Interviewer: The target is the fatty acid kinase subunit A-like middle domain-containing protein from Bacillota.

Target sequence: MLEFKYDTQLLIEGEDLDEDVISRYFTENFKGDCLLAVGDEELIKIHFHTNEPWKVLEYCATLGEIYDIVVEDMDRQSRGLKG

Starting antibody Fv, with its heavy (HC) and light (LC) chains each numbered sequentially: VH: EVQLVQSGAEVKKPGSSVKVSCKASGGTFSYYAISWVRQAPGQGLEWMGGIYILFGVTNYAQKFQGRVTITADESTSTAYMELSSLRSEDTAVYYCARKGLGSSPERSISWGQGTLVTVSS VL: NFMLTQPHSVSESPGKTVTISCTRSSGSISRRFVYWYQQRPGSAPTTVIYRDDERPSGVPDRFSGSIDSSSNSASLTISGLKTEDEADYYCQSSASSSVLKVFGGGTKLTVL

Here is the predicted structure of the unmutated complex.
């Protein structure tokens, strides 16, 4: 049983993006682990393990255009099922 | 200190292709955003496209869409720009430029020395 | 789609101050960072201002950048002009909500 089952990945294309601000928001507002927020002021890649990926997507959509979105259930994958 | 070294000058015929290389040293190559910029004789700088190496994301100026391909080889720390269907108006110096990504990126943009591509019949 | 408009040329005497403008045709200049590059004849460009007003290491503090939202323009200001400042200068910014870049047409600075 994984503590956080959804592998959530996406790109954010926007303006004046700040990965430190984004990382702090994730730490303060979302339950999860394995946070990666890396990029520049125009494009940031997010990787995060969480049980509430819809909240992550909603926040990221306020920052810019989100795309290349992947949400996979790692707990299902660990049971040999499609995640 | 990050340095960008480009391949040497080339003379090409119309209708052919050219592939210019840009080898990076210093820093961590996968954390670079590489842009390609050209400058025709006596003209200004023109952005052609770029690549976010870590993400594998490429973007191209509309003018070059369909003719330009930007790639990177992490094993050699080298970015490439290939321009196809060359015309005489593609005669220019081609530059690569690099910006670092990450929480403490190098904020400045580093430039390669430029590669002259001459297209003549 | 947008354009960055720069004066074609500017000139000023050694020791004086010059300002090079960069006006954005659509979208707000203040919503995307502006970069400034110096290109001496026969050389590759080098960065003199990044992110509107920050100087790279090794760039003299007599180079400064600024943004004027009311005129929708950026400015490069060079004080204490030296003959070695004679070069072409380009501004650069990005399309709104995009990684696509646009350069200004360039300004030839002559130091008389």
């Amino acid at each position: 049983m994984l503590e956080f089952k959804y592998d959530t990945q996406l790109l954010i294309e926007g303006e004046d993006l700040d990965e430190d601000v984004i990382s702090r928001y994730f730490t303060e507002n979302f339950k999860g682990d394995c946070l990666l927020a890396v990029g520049d002021e125009e494009l940031i890649k997010i990787h995060f393990h969480t049980n509430e990926p819809w909240k992550v997507l909603e926040y990221c959509a306020t920052l810019g255009e989100i795309y290349d979105i992947v949400v996979e259930d790692m707990d299902r994958q660990s049971r040999g099922l499609k995640g | 200190e990050v340095q960008l070294v480009q391949s040497g000058a080339e003379v090409k015929k119309p209708g052919s292709s050219v592939k210019v290389s840009c080898k990076a040293s210093g820093g961590t190559f996968s954390y670079y955003a590489i842009s390609w910029v050209r400058q025709a004789p006596g003209q200004g700088l023109e952005w052609m496209g770029g690549i976010y190496i870590l993400f594998g994301v490429t973007n191209y100026a509309q003018k070059f869409q369909g003719r330009v391909t930007i790639t990177a080889d992490e094993s050699t720390s080298t970015a490439y720009m290939e321009l196809s269907s060359l015309r005489s108006e593609d005669t220019a110096v081609y530059y690569c430029a690099r910006k670092g990504l990450g929480s403490s990126p190098e904020r400045s943009i580093s430039w390669g020395q430029g590669t002259l591509v001459t297209v003549s019949s | 789609n947008f354009m960055l408009t720069q004066p074609h040329s500017v000139s000023e005497s050694p020791g004086k101050t010059v300002t090079i403008s960069c006006t954005r045709s659509s979208g707000s200049i203040s919503r995307r960072f502006v970069y400034w590059y110096q290109q001496r004849p026969g050389s590759a460009p080098t960065t003199v201002i990044y992110r509107d007003d920050e100087r790279p290491s090794g760039v003299p503090d007599r180079f400064s950048g600024s943004i004027d939202s009311s005129s929708n323009s950026a400015s490069l200001t060079i004080s204490g002009l030296k003959t070695e400042d004679e070069a072409d200068y380009y501004c650069q910014s990005s399309a709104s909500s995009s990684v696509l870049k646009v350069f200004g047409g360039g300004t030839k600075l002559t130091v008389l």

Every structure and every effect on binding discussed here comes from computation rather than experiment.

True or false: HC G102->N, in CDR-H3, would boost affinity for the target.

Designer: False; predicted affinity goes down. The glycine only grazes target E19, V38 and G39. Asparagine rests against target E19, G39 and D40 and forms a backbone hydrogen bond with G39. Elsewhere, though, HC Y31 loses target V38 and HC L101 loses target D40, so making room for a side chain may cost more than it brings.

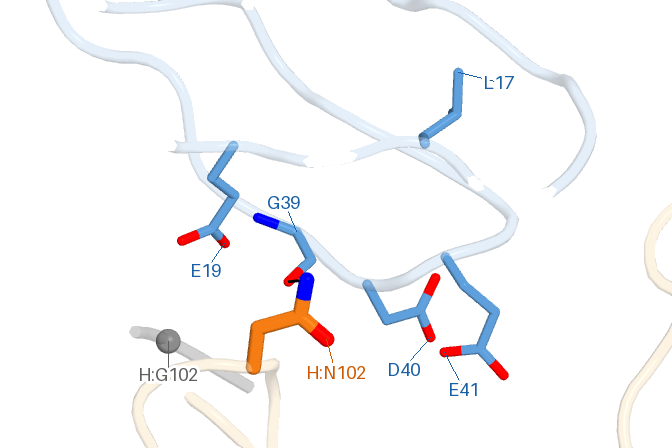
HC G102->N near target E19, G39 and D40, with the old binder overlaid on the new pose, the old residue gray, the new one orange and the target's residues blue. Only one of the repeated predictions is pictured each time, with dashes for its possible hydrogen bonds; the discussion ignores those that don't recur across predictions.

Interviewer: What happens to binding with HC Y52->L, in CDR-H2?

Designer: It is predicted to fall sharply. The tyrosine hydrogen-bonds to target D40 and lies against D40 and L43. The variant cannot be placed reliably, so its contacts are unknown, but leucine has neither the ring nor the hydroxyl that suit this pairing of an acid and a hydrophobic residue.

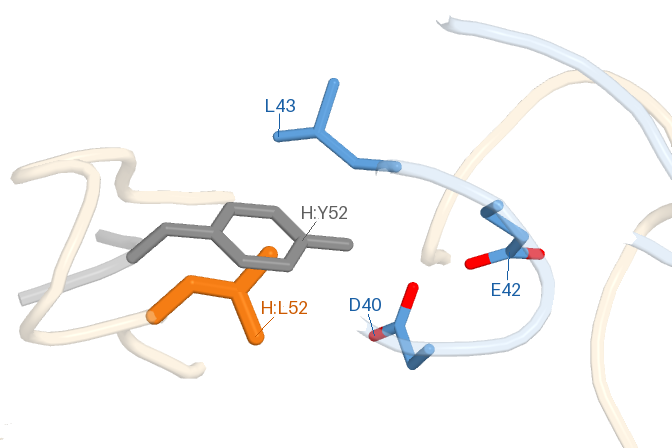
HC Y52->L with target D40, E42 and L43.

Interviewer: Suppose the template, our best design so far, acquires LC V99->R in CDR-L3. Which way does binding move?

Designer: Upward, by the prediction, and this becomes the template. Valine contacts target E13 and E42, with a backbone hydrogen bond to E13. Arginine trades that bond for a salt bridge to E13, keeps the packing and also reaches target L43. Its long, positively charged side chain seems well matched to this acidic patch.

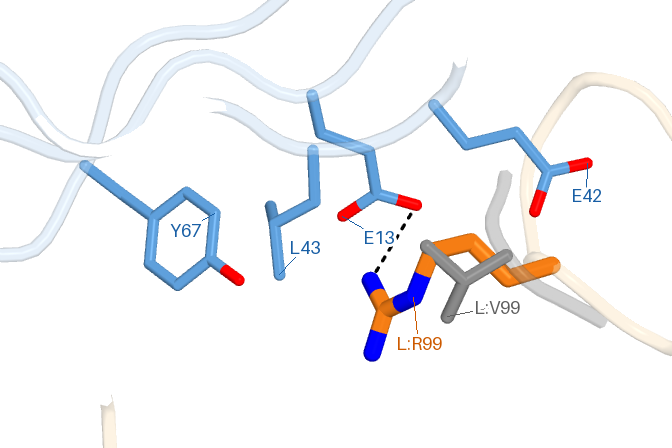
LC V99->R with target E13, E42, L43 and Y67.

Interviewer: True or false: the smaller replacement HC G102->A would raise affinity.

Designer: False; computed affinity drops. Where glycine makes only glancing contact, alanine presses on target E19 and forms a backbone hydrogen bond with target G39, while HC L54 picks up target V38. Those gains don't explain the drop. Since asparagine also loses, the loop may need glycine's small size or backbone freedom.

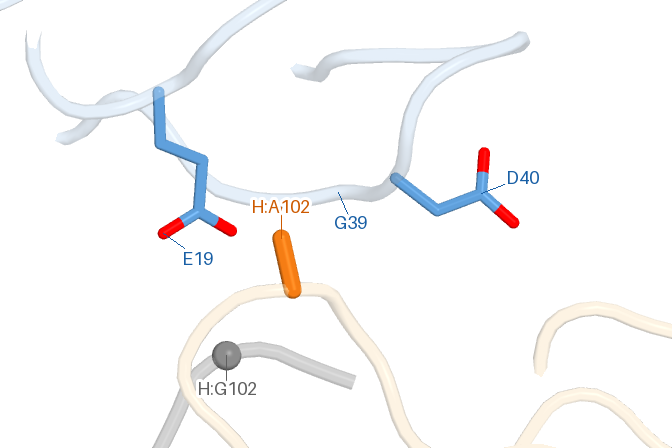
HC G102->A near target E19, G39 and D40, with the old binder overlaid on the new pose.

Interviewer: What does LC K101->R, in CDR-L3, do to binding?

Designer: It likely weakens it, according to the model. Either residue forms a salt bridge with target E42, but in the variant LC R51, in CDR-L2, loses its bridge to target E41. The bulkier charged group may disturb the arrangement around these adjacent glutamates.

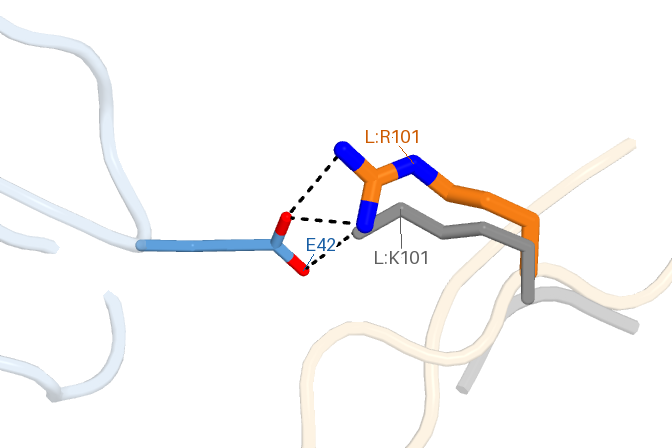
LC K101->R with target E42.

Interviewer: If the template takes on LC R99->T, where does binding go?

Designer: Downward is the prediction. Threonine touches target E13 and recovers the backbone hydrogen bond that valine has there. It gives up arginine's salt bridge to E13 and the packing against target E42 and L43, which together appear to be worth more.

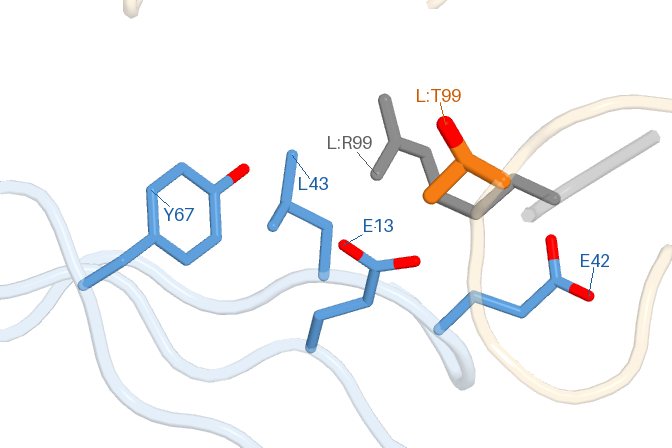
LC R99->T with target E13, E42, L43 and Y67.

Interviewer: True or false: LC S94->Q, also in CDR-L3, would improve affinity.

Designer: False; affinity is expected to decline. Serine hydrogen-bonds to target E42, whereas glutamine merely leans on it. Glutamine can donate hydrogen bonds too, but it is probably too long to put its donor where the serine hydroxyl sits.

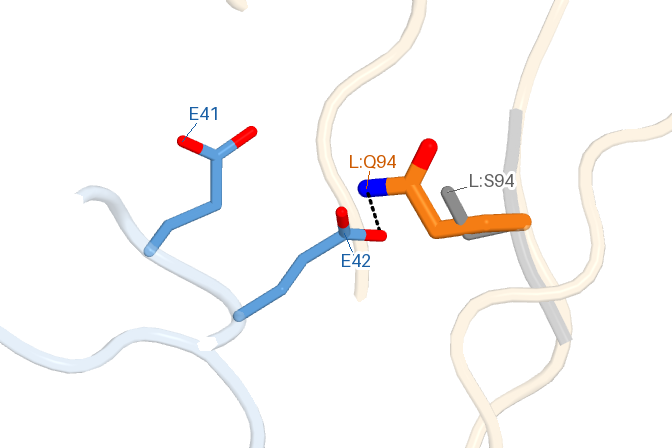
LC S94->Q with target E41 and E42.

Interviewer: What happens to binding in the LC R99->K round?

Designer: It goes down in the model. Lysine keeps the positive charge, yet only brushes target E13, with no salt bridge and none of arginine's packing against target E42 and L43. Charge alone seems insufficient here; arginine's reach and broad, flat tip probably matter.

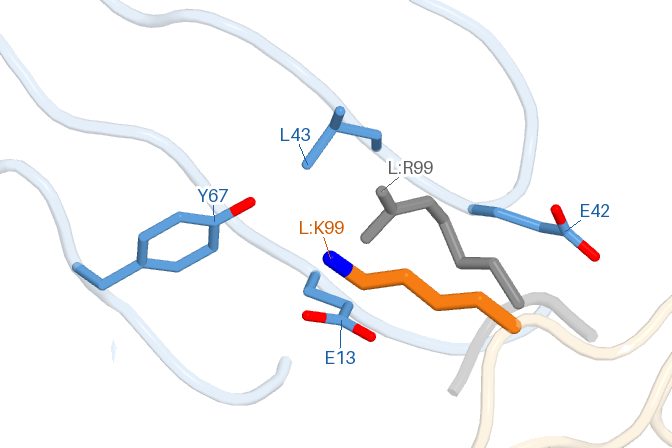
LC R99->K with target E13, E42, L43 and Y67.

Interviewer: Imagine HC L54->Y in the template's CDR-H2. Which direction does binding take?

Designer: Probably neither; the prediction is about level, and the template keeps leucine. Leucine skims target V38, while tyrosine settles against target L36 and K45. The added contact brings no clear benefit, and the structure doesn't show why.

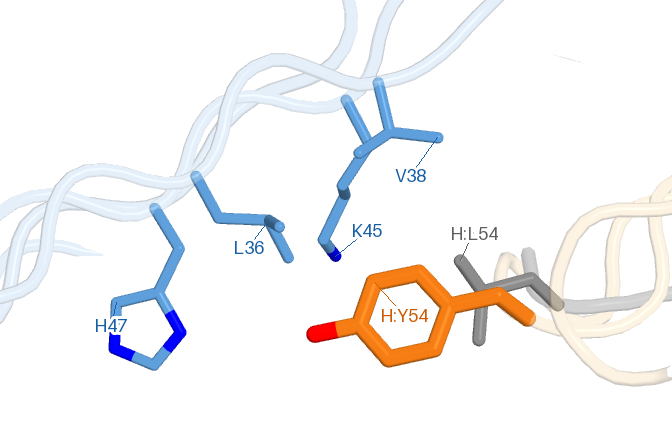
HC L54->Y with target L36, V38, K45 and H47.

Interviewer: True or false: LC R32->Y, in CDR-L1, would strengthen binding.

Designer: False; modelled binding weakens. Arginine lies along target E15, hydrogen-bonds to the backbone of target G14 and forms a salt bridge with target E42. Tyrosine retains only the E15 contact, which suggests that the polar interactions are much of arginine's value here.

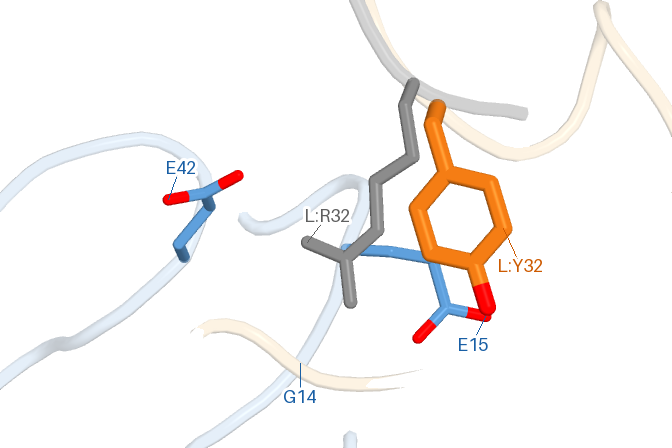
LC R32->Y with target G14, E15 and E42.

Interviewer: How does binding respond to HC K99->Y, in CDR-H3?

Designer: A large fall is predicted. This lysine sits against target D40 and forms salt bridges with D40 and E41. The variant's pose is too uncertain to read contacts from. A reasonable inference is that a bulky, neutral ring leaves those acids without an important countercharge.

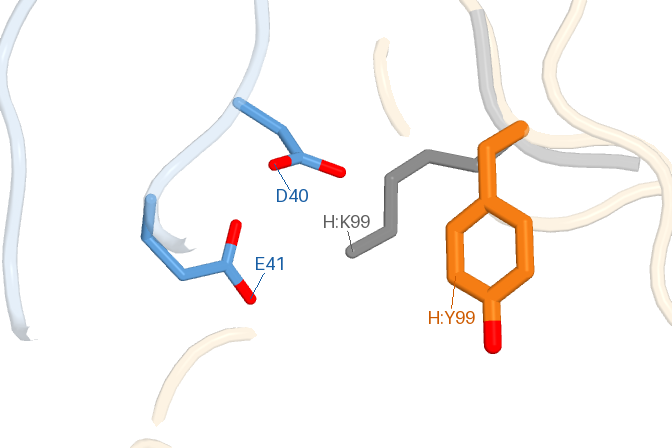
HC K99->Y near target D40 and E41, with the variant overlaid on the earlier design's pose.

Interviewer: Say the template acquires HC L101->F in the same loop. Which way does binding go?

Designer: Upward, the model says, so phenylalanine joins LC R99 in the template. Leucine covers target G39 and D40, while phenylalanine covers V38 and G39. Moving from an acid toward a valine plausibly suits a hydrophobic side chain, and a flat ring can lie close to the strand where glycine leaves it exposed.

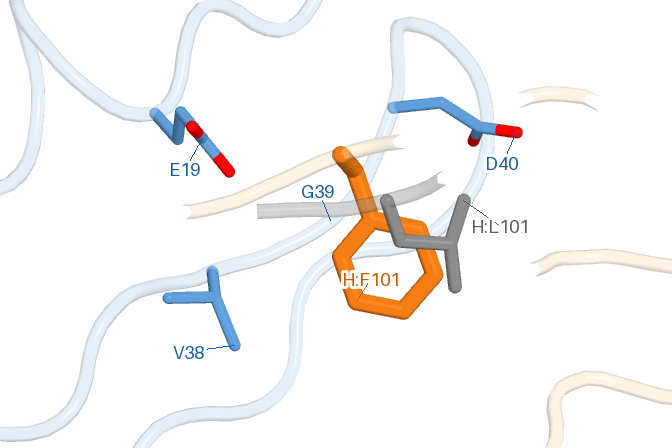
HC L101->F with target E19, V38, G39 and D40.

Interviewer: True or false: LC R99->N would increase affinity.

Designer: False; predicted affinity decreases. Asparagine hardly reaches target E13, E42 and L43, all of which arginine lies against, and the E13 salt bridge is gone. Like valine, threonine and lysine, it seems to lack arginine's combination of length, shape and charge.

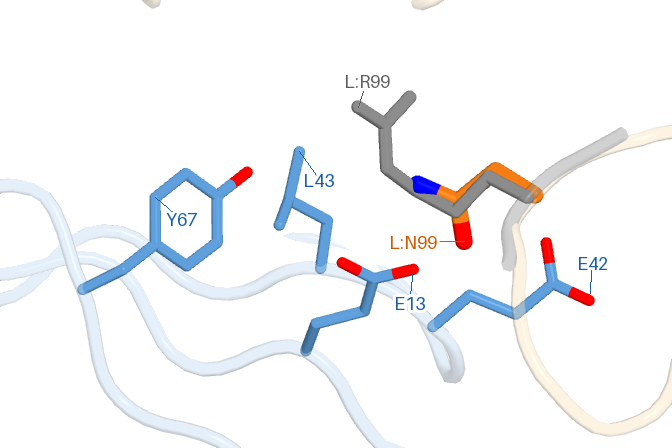
LC R99->N with target E13, E42, L43 and Y67.

Interviewer: What becomes of binding with HC Y52->W?

Designer: It is computed to drop steeply. No trustworthy pose emerges to compare with tyrosine's hydrogen bond to target D40 and its packing against D40 and L43. Tryptophan is aromatic, but it is larger and carries its donor elsewhere. Taken with leucine, this suggests that the site needs tyrosine's particular geometry.

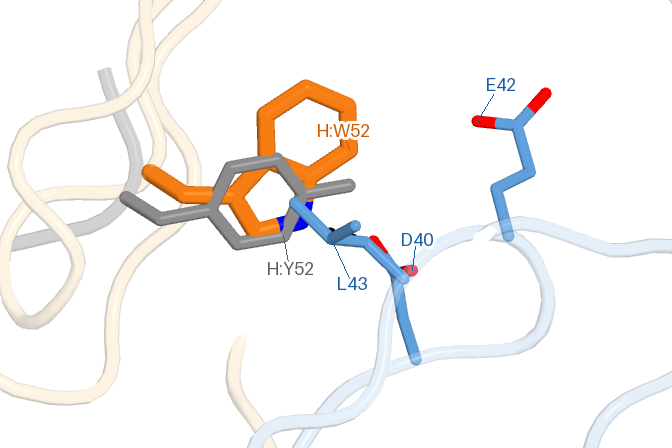
HC Y52->W with target D40, E42 and L43.

Interviewer: If LC F33->K enters the template's CDR-L1, where does binding head?

Designer: Up, in the prediction, and the replacement is carried forward. Phenylalanine rests against target D16 and E41 without offering either acid a charge. Lysine keeps the E41 contact and forms a salt bridge with D16, the likely source of the gain.

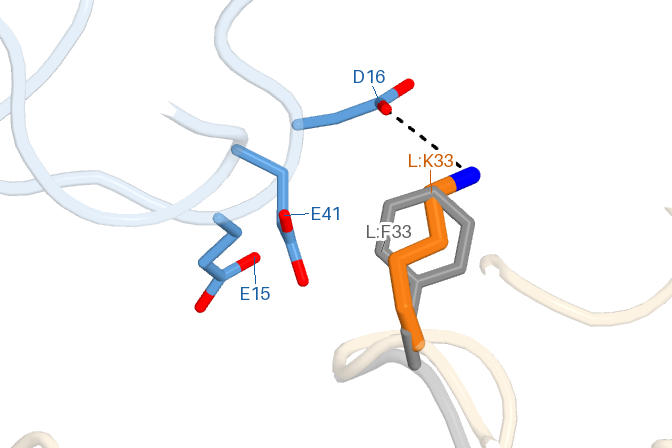
LC F33->K with target E15, D16 and E41.

Interviewer: True or false: on this updated template, HC Y52->L would boost affinity.

Designer: False; predicted affinity again falls a long way. Leucine still touches target D40, but loses the hydrogen bond and the contact with target L43, and the binder shifts. HC Y31 now meets target L36 and V38, and HC L54 meets target K45. Meanwhile HC F55 comes off target V38, HC V57 comes off target L43, and HC K99 stops packing against target D40. The tyrosine appears to hold its neighbours in position as well as making its own contacts.

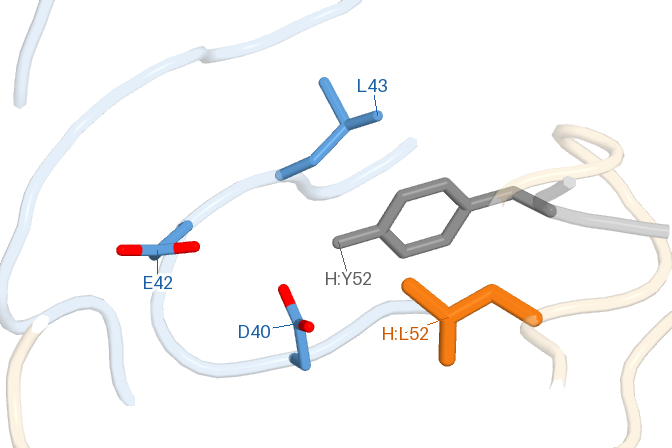
HC Y52->L with target D40, E42 and L43 nearby.

Interviewer: Which design comes out best overall?

Designer: The one carrying LC V99->R, HC L101->F and LC F33->K. Its predicted binding is far better than that of the starting design, and its interface is modelled with confidence.

Its sequence: VH: EVQLVQSGAEVKKPGSSVKVSCKASGGTFSYYAISWVRQAPGQGLEWMGGIYILFGVTNYAQKFQGRVTITADESTSTAYMELSSLRSEDTAVYYCARKGFGSSPERSISWGQGTLVTVSS VL: NFMLTQPHSVSESPGKTVTISCTRSSGSISRRKVYWYQQRPGSAPTTVIYRDDERPSGVPDRFSGSIDSSSNSASLTISGLKTEDEADYYCQSSASSSRLKVFGGGTKLTVL

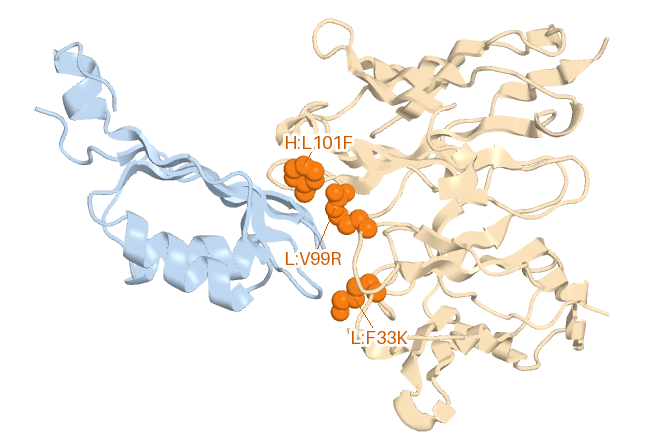
The whole final complex, with the target pale blue, the binder pale orange and the side chains that differ from the start as orange spheres.

Interviewer: So what does this target want from a binder?

Designer: The predictions favor well-placed positive charges facing its acidic residues. HC K99 pairs with target D40 and E41, and HC R107 with target E19. LC R99 pairs with target E13, LC R31 with target E15, LC K33 with target D16, LC R51 with target D16 and E41, and LC K101 with target E42. Arginine is also preferred to tyrosine at LC 32, although in the final model it only lies against target E15.

They also favor hydroxyls that hydrogen-bond to those acids: HC Y52 to target D40, LC Y35 to target E41 and LC S94 to target E42. The less polar strand surface takes hydrophobic side chains, with HC F55 across target L11, V38, L43, I44 and K45, HC V57 on target L43, and HC F101 over target V38 and G39. Of these positions, the ones never varied are supported only by their modelled contacts.

Above all, the predictions argue against replacing HC Y52 or HC K99. They also disfavor adding a side chain at HC G102, lengthening LC S94, and treating lysine and arginine as interchangeable: LC 99 does better with arginine, and LC 101 with lysine.